# Design review: a helical minibinder against a CENP-V/GFA domain-containing protein

The target is a CENP-V/GFA domain-containing protein from Aspergillus, and the chain shown may be only one domain of it. The binder is a 74-residue minibinder. Structures and outcomes alike were computed, never measured, so whether any of these designs really binds is unknown.

Target sequence: MPVHGASFPFQGGCACGSIRYQVEAPPLIVHCCHCTDCQRETGSAFALNMLIESEYVKVLAGAEQQVITAPSDREPGQQILRCAKCYVAIRSFYPDHGPFLSFIRVGTLDQPRVVTPDIHLFVRSKVPWISLPDGVLKKEELYCIEEVWPDQSIMRRKAILPKVAAYYYEKGKESLANA

Starting binder sequence: MKKKRKIVKDKLIIQIEDNDDDEDLEAIIEAFDEAFDAGLLDQIDLDILEAAIENMNDPKQREKLLEYIASRRR

Here is the predicted structure of the unmutated complex.
């Protein structure tokens, strides 16, 4: 963890203090994504996300979170959960796993400096003025989970897949009924 | 392609979950064949579809579909 035994639980929140959360298990993996969509979405050189099952993200204090949809490679796109008062993005869901896998913005942790990327994605579009450490895993675009994730994280992901399938069964029935 | 891929995956999940007999199973395999031939199923789609298959009641149908998918992944 990160995948090598980083301490938990982690706590974090938005900028204004309205949202407080706790991460109650070790991360599945920590992504640093250099794709141009992430650059635009964050207004920065990359997006740094901690991936974890949503069941392990506890809201300790929270004003309403605003959910917005951003375009992504898969329908219906990225769902971004932001503080409704200060608009800091806390976490995202992607269609790949629906609401069952959280992509937590590492910058919203109370101690973001203790969380380092396990892998850098889409380095083909990395800004040229950032240098990456020699030993970190780097991919030109995406990767195969089975080749990259630790065994424990692979098993944890497999445990949520039935929930994802059930979720898309219900969504699929709604979509076909409305077509 | 995004919308077409989603529609195909959604239909396959429904067919798998609503499956009752051998005729349904053959229809599912035909739908998989069409989707594979058209390049409409990626690895994430297949992981979700396999999770749906694992919940099927009939172990022989479950095994047959899992073997079929394994043969196509190569």
């Amino acid at each position: 963890m990160p995948v090598h035994g980083a301490s938990f639980p982690f706590q974090g929140g938005c900028a204004c203090g309205s949202i407080r959360y706790q991460v109650e298990a070790p991360p599945l993996i920590v992504h640093c994504c250099h794709c141009t969509d992430c650059q635009r979405e964050t207004g920065s050189a990359f997006a740094l996300n901690m991936l974890i099952e949503s069941e392990y993200v506890k809201v300790l204090a929270g004003a309403e979170q605003q959910v917005i949809t951003a375009p992504s490679d898969r329908e219906p796109g990225q769902q971004i959960l932001r503080c409704a008062k200060c608009y800091v993005a806390i976490r995202s869901f992607y269609p790949d796993h629906g609401p069952f896998l959280s992509f937590i913005r590492v910058g919203t942790l109370d101690q973001p400096r203790v969380v380092t990327p396990d892998i850098h994605l889409f380095v083909r579009s990395k800004v040229p003025w950032i240098s990456l450490p020699d030993g970190v895993l780097k991919k030109e675009e995406l990767y195969c989970i089975e080749e990259v994730w630790p065994d424990q994280s692979i098993m944890r992901r497999k445990a949520i897949l039935p929930k994802v399938a059930a979720y898309y069964y219900e969504k699929g029935k709604e979509s076909l009924a409305n077509a | 392609m995004k919308k077409k891929r989603k529609i195909v995956k959604d239909k396959l999940i429904i067919q798998i979950e609503d499956n009752d007999d051998d005729e349904d199973l053959e229809a599912i395999i035909e739908a998989f064949d069409e989707a594979f031939d058209a390049g409409l199923l990626d690895q994430i789609d297949l992981d979700i579809l396999e999770a749906a298959i694992e919940n099927m009641n009939d172990p022989k149908q479950r095994e047959k579909l899992l073997e079929y998918i394994a043969s196509r992944r190569r």

## The site

The binder faced two target helices, one running from Arg157 to Ala165 and the next from Tyr168 to Leu176, along with loop residues Ser72 to Glu75, Asp96 and His97. The surface mixes greasy patches (Leu161, Val164, Ala165, the tyrosines) with positive charge (Arg74, Arg157, Lys173).

In the starting model, binder helix 1 lay along the Tyr169 face. Ile13 and Ile14 packed there, and Asp18 both hydrogen-bonded to Tyr169 and paired with Lys173. At the start of that helix, Lys2 and Lys3 met the Ser72 to Glu75 loop. Binder helix 3 covered the other target helix: Asp47 paired with Arg157, Ile48 packed on Val164 and Ala165, and Ala51 sat on Leu161. Asp42 and Asp45 paired with Arg74. This design was the first incumbent, and each trial below was built on the incumbent of its moment.

## Trial 1: K9Q + I13L + A51N

With K9Q + I13L + A51N applied, binding to the target was presumably much reduced, and the incumbent stayed. Lys9 had sat near the like charge of Arg74; Gln9 removed that clash but made no steady contact. Leu13 still packed on Tyr169 and added Ala165 and Tyr168, while Asn51 touched Leu161 and Pro162. Asp42 lost its salt bridge with Arg74 and drew close to Asp96, a like charge. That lost pairing may have contributed.

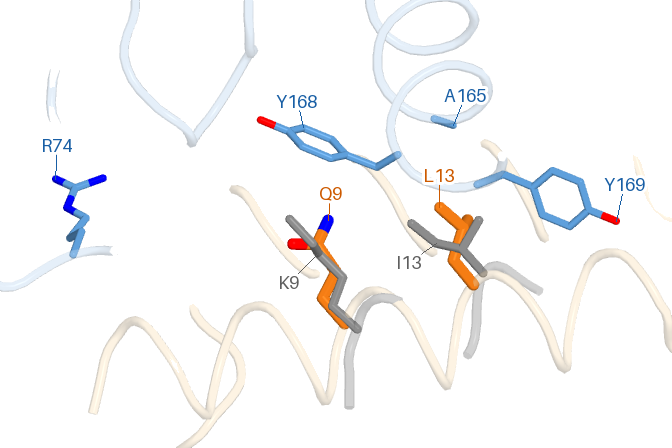
Close-up of K9Q and I13L near target residues Arg74, Ala165, Tyr168 and Tyr169, with the old side chains in gray, the new ones in orange and the target's residues in blue. The close-ups each come from a single predicted structure, whose polar contacts are dashed; the text counts only contacts that most of the models share.

## Trial 2: I13F + D42I

Binding to the target was what was examined for the I13F + D42I variant, and the predicted result was a large loss relative to the incumbent, which was kept. Ile13 had packed on Tyr169 and Asp42 had paired with Arg74. The model offered no dependable placement for either new side chain. Isoleucine carries no charge to offer Arg74, which may be part of the cause, but the two changes cannot be separated.

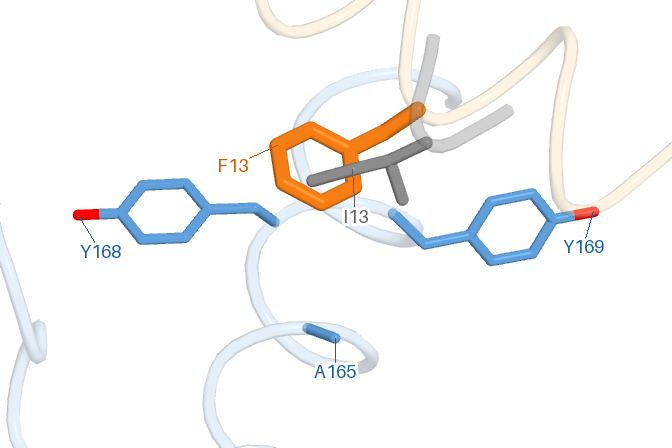
Close-up of I13F beside target residues Ala165, Tyr168 and Tyr169.

## Trial 3: K3H + D47Y + A51Y

When K3H + D47Y + A51Y was put into the binder, predicted affinity for the target fell steeply, and the incumbent stood. Lys3 had packed on Glu75, Asp47 had paired with Arg157, and small Ala51 had rested on Leu161. The new complex was not modelled reliably enough to read contacts. Two bulky tyrosines on helix 3, one replacing a charge partner of Arg157, were probably hard to fit.

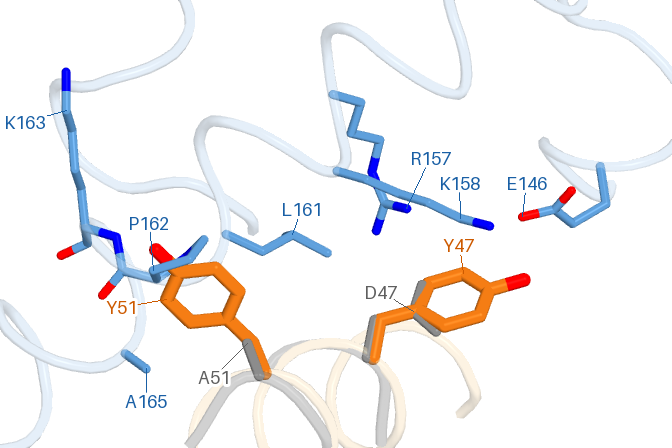
Close-up of D47Y and A51Y, laid onto the earlier design's pose, near target residues Arg157, Leu161, Pro162 and Ala165.

## Trial 4: K11Q + I48L

With K11Q + I48L, this binder was predicted to grip the target far worse, so neither substitution was carried forward. Lys11 had made no steady contact, whereas Ile48 had packed on Val164 and Ala165. Leucine is as greasy as isoleucine but differently branched, so shape at position 48 may matter. With no trustworthy pose for the variant, that remains a guess.

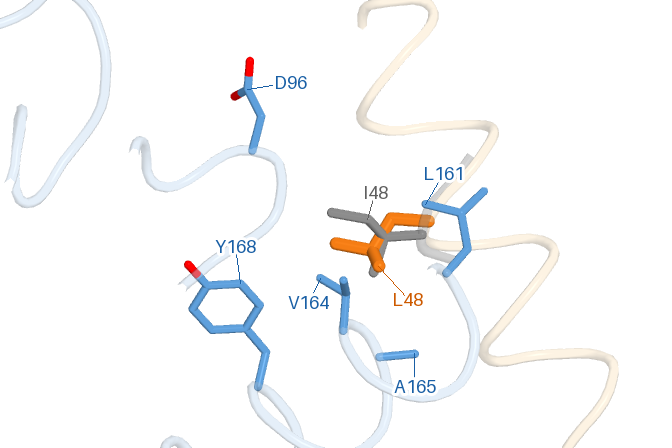
Close-up of I48L near target residues Leu161, Val164, Ala165 and Tyr168.

## Trial 5: K2I + I44V + D47N

For the binder carrying K2I + I44V + D47N, the association with the target was predicted to be strongly disfavored relative to the incumbent, which remained in place. The Lys2 side chain had hydrogen-bonded to the backbone of Ser72, Ile44 had packed on Arg74 and Asp96, and Asp47 had paired with Arg157. The new contacts could not be read with any certainty. Isoleucine cannot replace that side-chain hydrogen bond, and asparagine lacks the charge for Arg157, so either loss may have hurt.

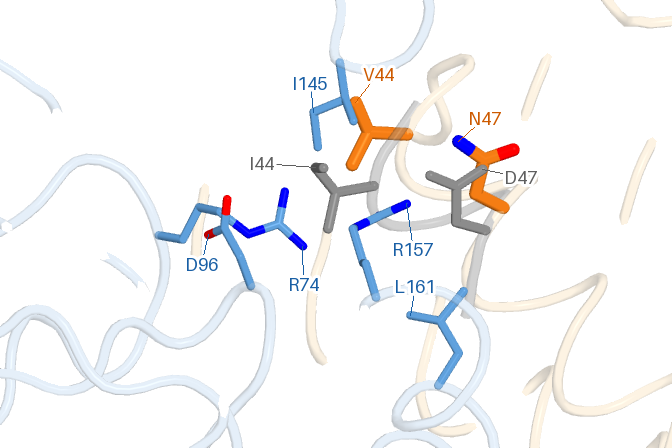
Close-up of I44V and D47N, laid onto the earlier design's pose, near target residues Arg74, Asp96 and Arg157.

## Trial 6: I14A + D42A

Assessed I14A + D42A; the binder was predicted to underperform the incumbent by a wide margin, and the incumbent held. Ile14 had packed on Tyr169, Gly172, Lys173 and Leu176, and Asp42 had paired with Arg74. Alanine is too small to cover much of the first group and has no charge for the second. The variant's own interface was too uncertain to show which loss counted more.

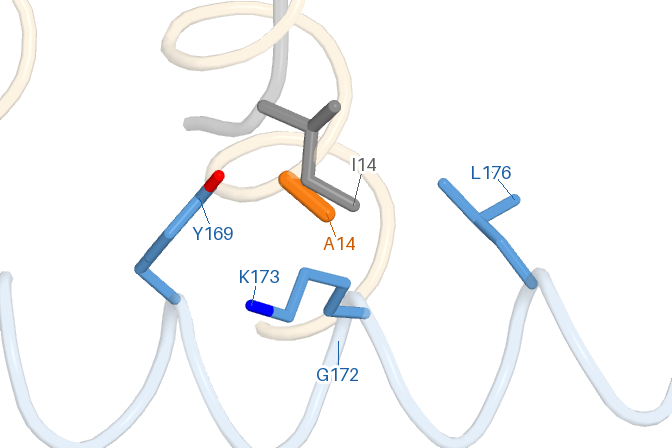
Close-up of I14A near target residues Tyr169, Gly172, Lys173 and Leu176.

## Trial 7: I14V + I44V + D47E

With I14V + I44V + D47E applied, binding to the target was presumably much reduced, leaving the incumbent unchanged. These were mild swaps: both valines stayed greasy where Ile14 had met the Tyr169 face and Ile44 had met Arg74 and Asp96, and Glu47 kept the negative charge that had paired with Arg157. No settled arrangement emerged from the model, so the contacts do not explain the size of the drop.

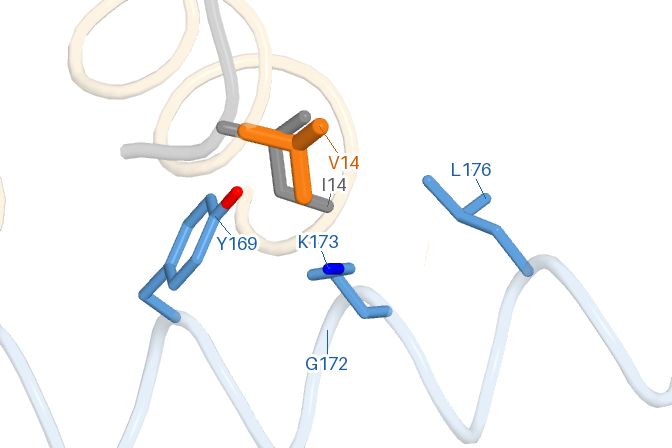
Close-up of I14V near target residues Tyr169, Gly172, Lys173 and Leu176.

## Trial 8: K9M + K11F + D18E

Binding to the target was what was examined for the K9M + K11F + D18E variant, and the predicted result was a loss relative to the incumbent, which was retained. Met9 packed on Tyr168, replacing the like charge near Arg74. Phe11, like Lys11, found no steady partner. Glu18 kept both the hydrogen bond to Tyr169 and the salt bridge with Lys173. Elsewhere, Lys2 lost Ser72 and Lys3 lost Glu75, which may have outweighed the new packing.

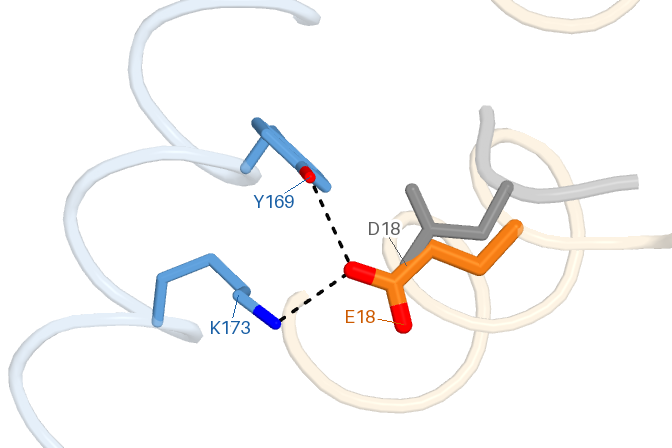
Close-up of D18E near target residues Tyr169 and Lys173.

## Trial 9: D10L + D18E

When D10L + D18E was put into the binder, predicted affinity for the target rose, and both substitutions were carried forward in a new incumbent. Asp10 had packed only on Gly172; Leu10 reached Tyr168 as well. Glu18 again kept the Tyr169 and Lys173 contacts, while Lys3 let go of Glu75. A greasy side chain against an aromatic ring is a plausible source of the gain, though D10L was not tested alone.

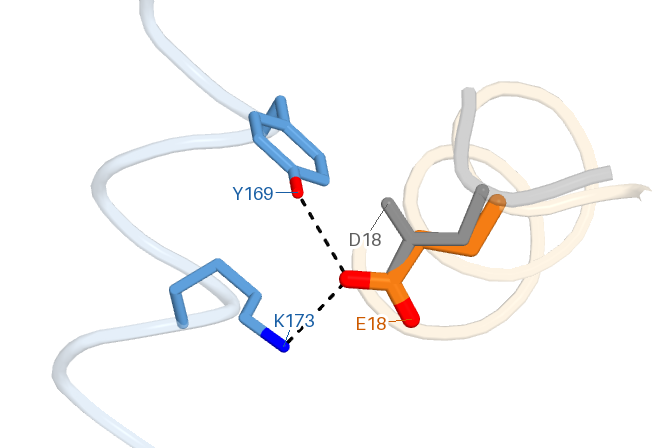
Close-up of D18E, with target residues Tyr169 and Lys173 drawn.

## Trial 10: E18Y + A51W

With E18Y + A51W, this binder was predicted to grip the target far worse, and the incumbent was left as it was. Glu18 had held Tyr169 and Lys173, and Ala51 had packed on Leu161. Tyrosine has no negative charge for Lys173, and tryptophan is far larger than alanine. Either could be to blame, since the model did not settle on a believable interface.

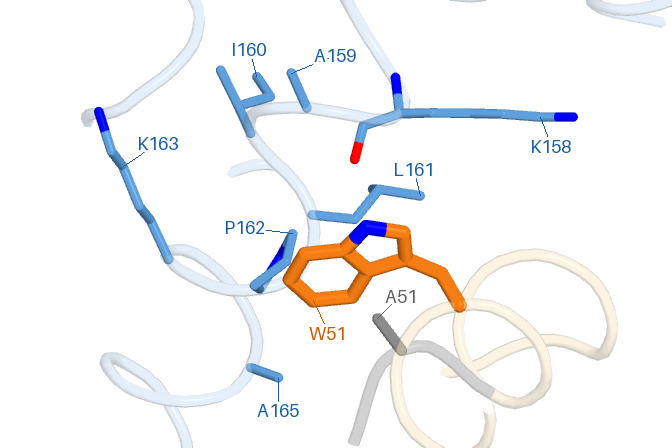
Close-up of A51W, laid onto the earlier design's pose, near target residues Lys158, Leu161, Pro162 and Ala165.

## Trial 11: L10I + I14F

For the binder carrying L10I + I14F, the association with the target was predicted to be disfavored relative to the incumbent, which stayed. Ile10 kept Tyr168 but exchanged Gly172 for Lys171. Phe14 held Tyr169, Gly172 and Lys173 and added Leu176, and Ile13 gained Ala165. Against those gains, Glu18 lost its salt bridge with Lys173, a plausible reason for the decline.

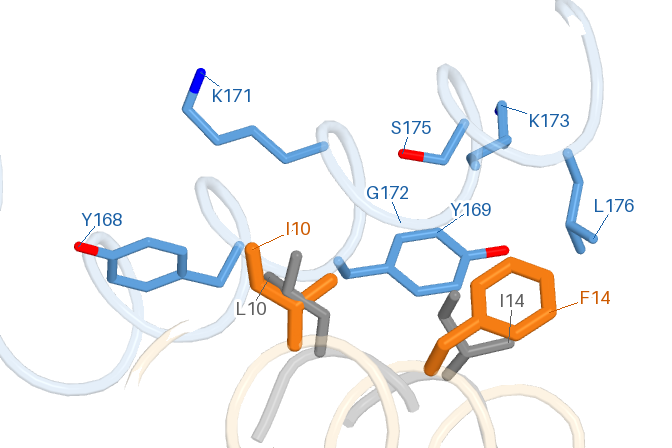
Close-up of L10I and I14F near target residues Tyr168, Tyr169, Lys171, Gly172, Lys173 and Leu176.

## Trial 12: E17K + I48V

Assessed E17K + I48V; the binder was predicted to outperform the incumbent, so both substitutions were adopted. Lys17 packed on Tyr169 as Glu17 had, and Val48 packed on Val164 and Ala165 as Ile48 had. With the listed contacts unchanged, they do not explain the improvement, nor do they show which substitution supplied it.

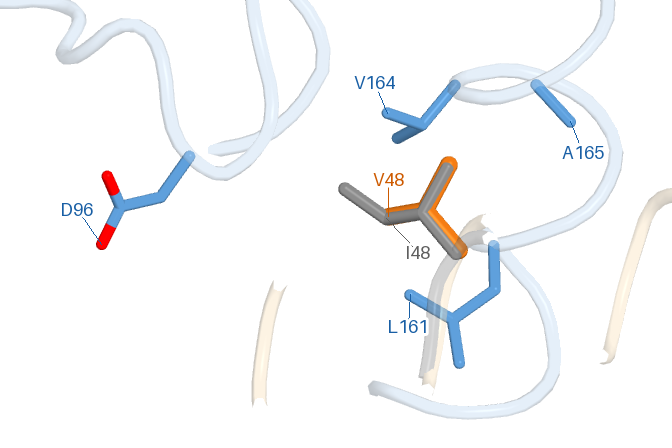
Close-up of I48V near target residues Leu161, Val164 and Ala165.

## Trial 13: K3Y + D42L + Q43T

With K3Y + D42L + Q43T applied, binding to the target was presumably reduced, and the incumbent remained. Tyr3 only grazed Glu75, where Lys3 had packed. Leu42 found no steady contact in place of the Asp42 salt bridge with Arg74, and Thr43 gave up a faint touch on Cys144 and Glu146. Asp45 also lost Arg74. Weaker charge pairing around that arginine is the likeliest reason.

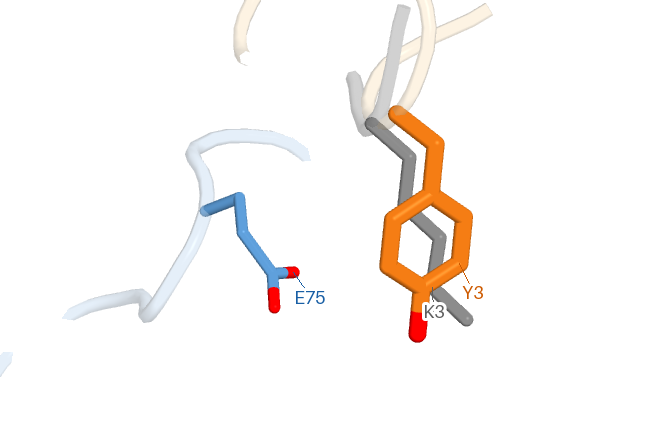
Close-up of K3Y beside target residue Glu75.

## Trial 14: K6R + E18A

Binding to the target was what was examined for the K6R + E18A variant, and the predicted result was a large loss relative to the incumbent, which was kept. Arg6 lost the packing Lys6 had on Glu75. Ala18 lost everything Glu18 had made with Tyr169 and Lys173, and neighbors on helix 1 loosened too: Lys11 left Leu176, Ile13 left Tyr168 and Ile14 left Lys173. Alanine can supply neither the charge nor the side-chain hydrogen bond, which probably mattered.

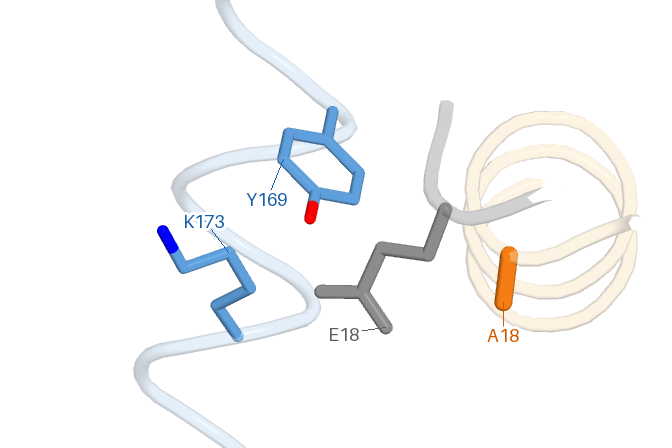
Close-up of E18A near target residues Tyr169 and Lys173.

## Trial 15: K9F + E18D + I44N

When K9F + E18D + I44N was put into the binder, predicted affinity for the target rose, and all three substitutions entered a new incumbent. Phe9 packed on Tyr168, where Lys9 had only neared Arg74's like charge. Asp18 kept the hydrogen bond to Tyr169 and the salt bridge with Lys173. Ile44 had packed on Asp96 and His97; Asn44 kept Asp96, hydrogen-bonded to its backbone and also to Arg157. A polar side chain suits those partners, but the gain belongs to the set.

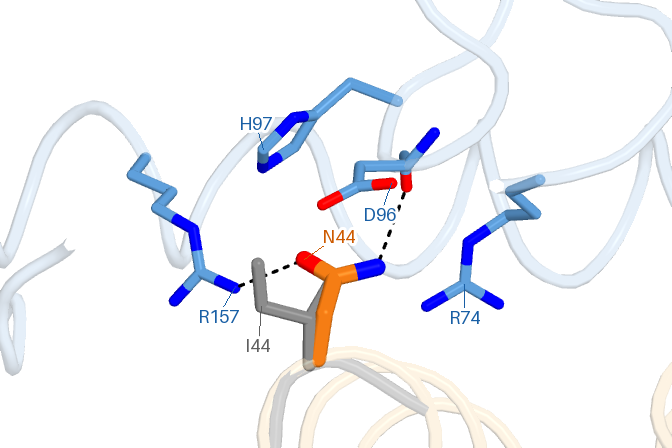
Close-up of I44N near target residues Arg74, Asp96, His97 and Arg157.

## Trial 16: K6T + I14V + N19A

With K6T + I14V + N19A, this binder was predicted to grip the target about the same, and the incumbent was not replaced. Thr6 packed on Glu75, which Lys6 had barely met. Val14 kept Tyr169, Gly172 and Lys173 and added Leu176, while position 19 stayed out of contact. Asp42 lost its salt bridge with Arg74, which may have offset the small gains.

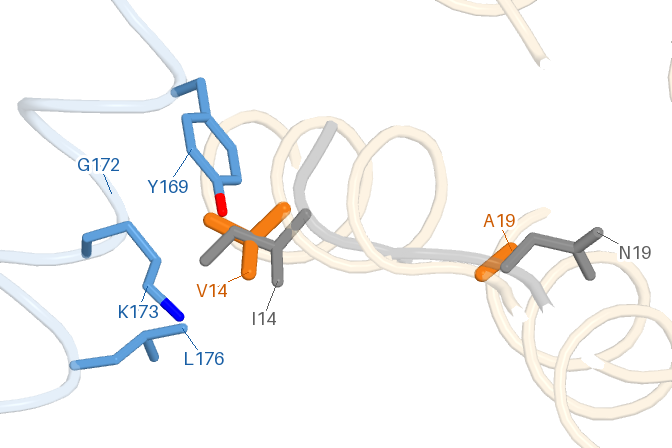
Close-up of I14V and N19A near target residues Tyr169, Gly172, Lys173 and Leu176.

## The final design

The overall best was the Trial 15 design, predicted to bind far better than the start. It carried K9F + D10L + E17K + I44N + I48V, with position 18 back to its original aspartate.

Final binder sequence: MKKKRKIVFLKLIIQIKDNDDDEDLEAIIEAFDEAFDAGLLDQNDLDVLEAAIENMNDPKQREKLLEYIASRRR

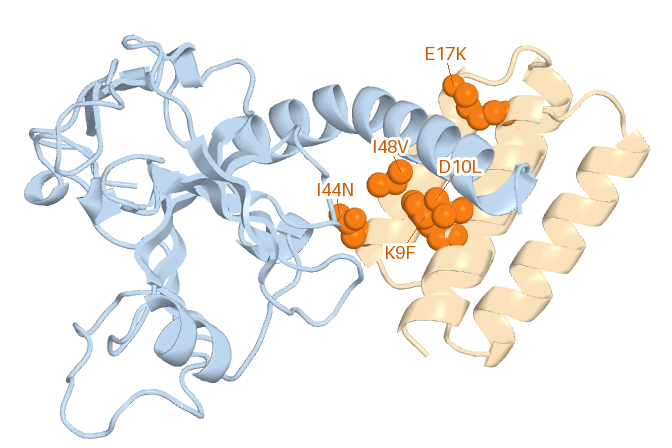
The whole final complex, with the target in pale blue, the binder in pale orange and the side chains that differ from the start as orange spheres.

## What this target wants from a binder

The predictions favored a greasy helix 1 face against Tyr168 and Tyr169. Phenylalanine at position 9 and leucine at 10 both arrived in improved designs, while glutamine or methionine at 9 and isoleucine at 10 came in weaker ones. Position 14 wanted a greasy side chain: valine held level in the last trial, though it had failed in earlier company, and alanine appeared only in a large loss.

Position 18 called for an acid. Aspartate and glutamate made the same contacts with Tyr169 and Lys173, whereas alanine and tyrosine came with large losses.

On helix 3, aspartate at 47 was the safest partner for Arg157, since tyrosine, asparagine and even glutamate all sat in failed combinations. Position 48 favored a branched side chain, valine or isoleucine, over leucine. Asparagine at 44 suited Asp96 and Arg157. Position 51 was best left as alanine, as asparagine, tyrosine and tryptophan all came with large losses.

Near the loop, Lys2 and the acids at 42 and 45 were worth keeping for Ser72 and Arg74, although losing the Asp42 pairing was once compatible with parity. The things to avoid were bulk at 51, lost charge at 18 and uncharged replacements at 42. Most of these substitutions were tested together, so each lesson is a lead to test singly, not a settled rule.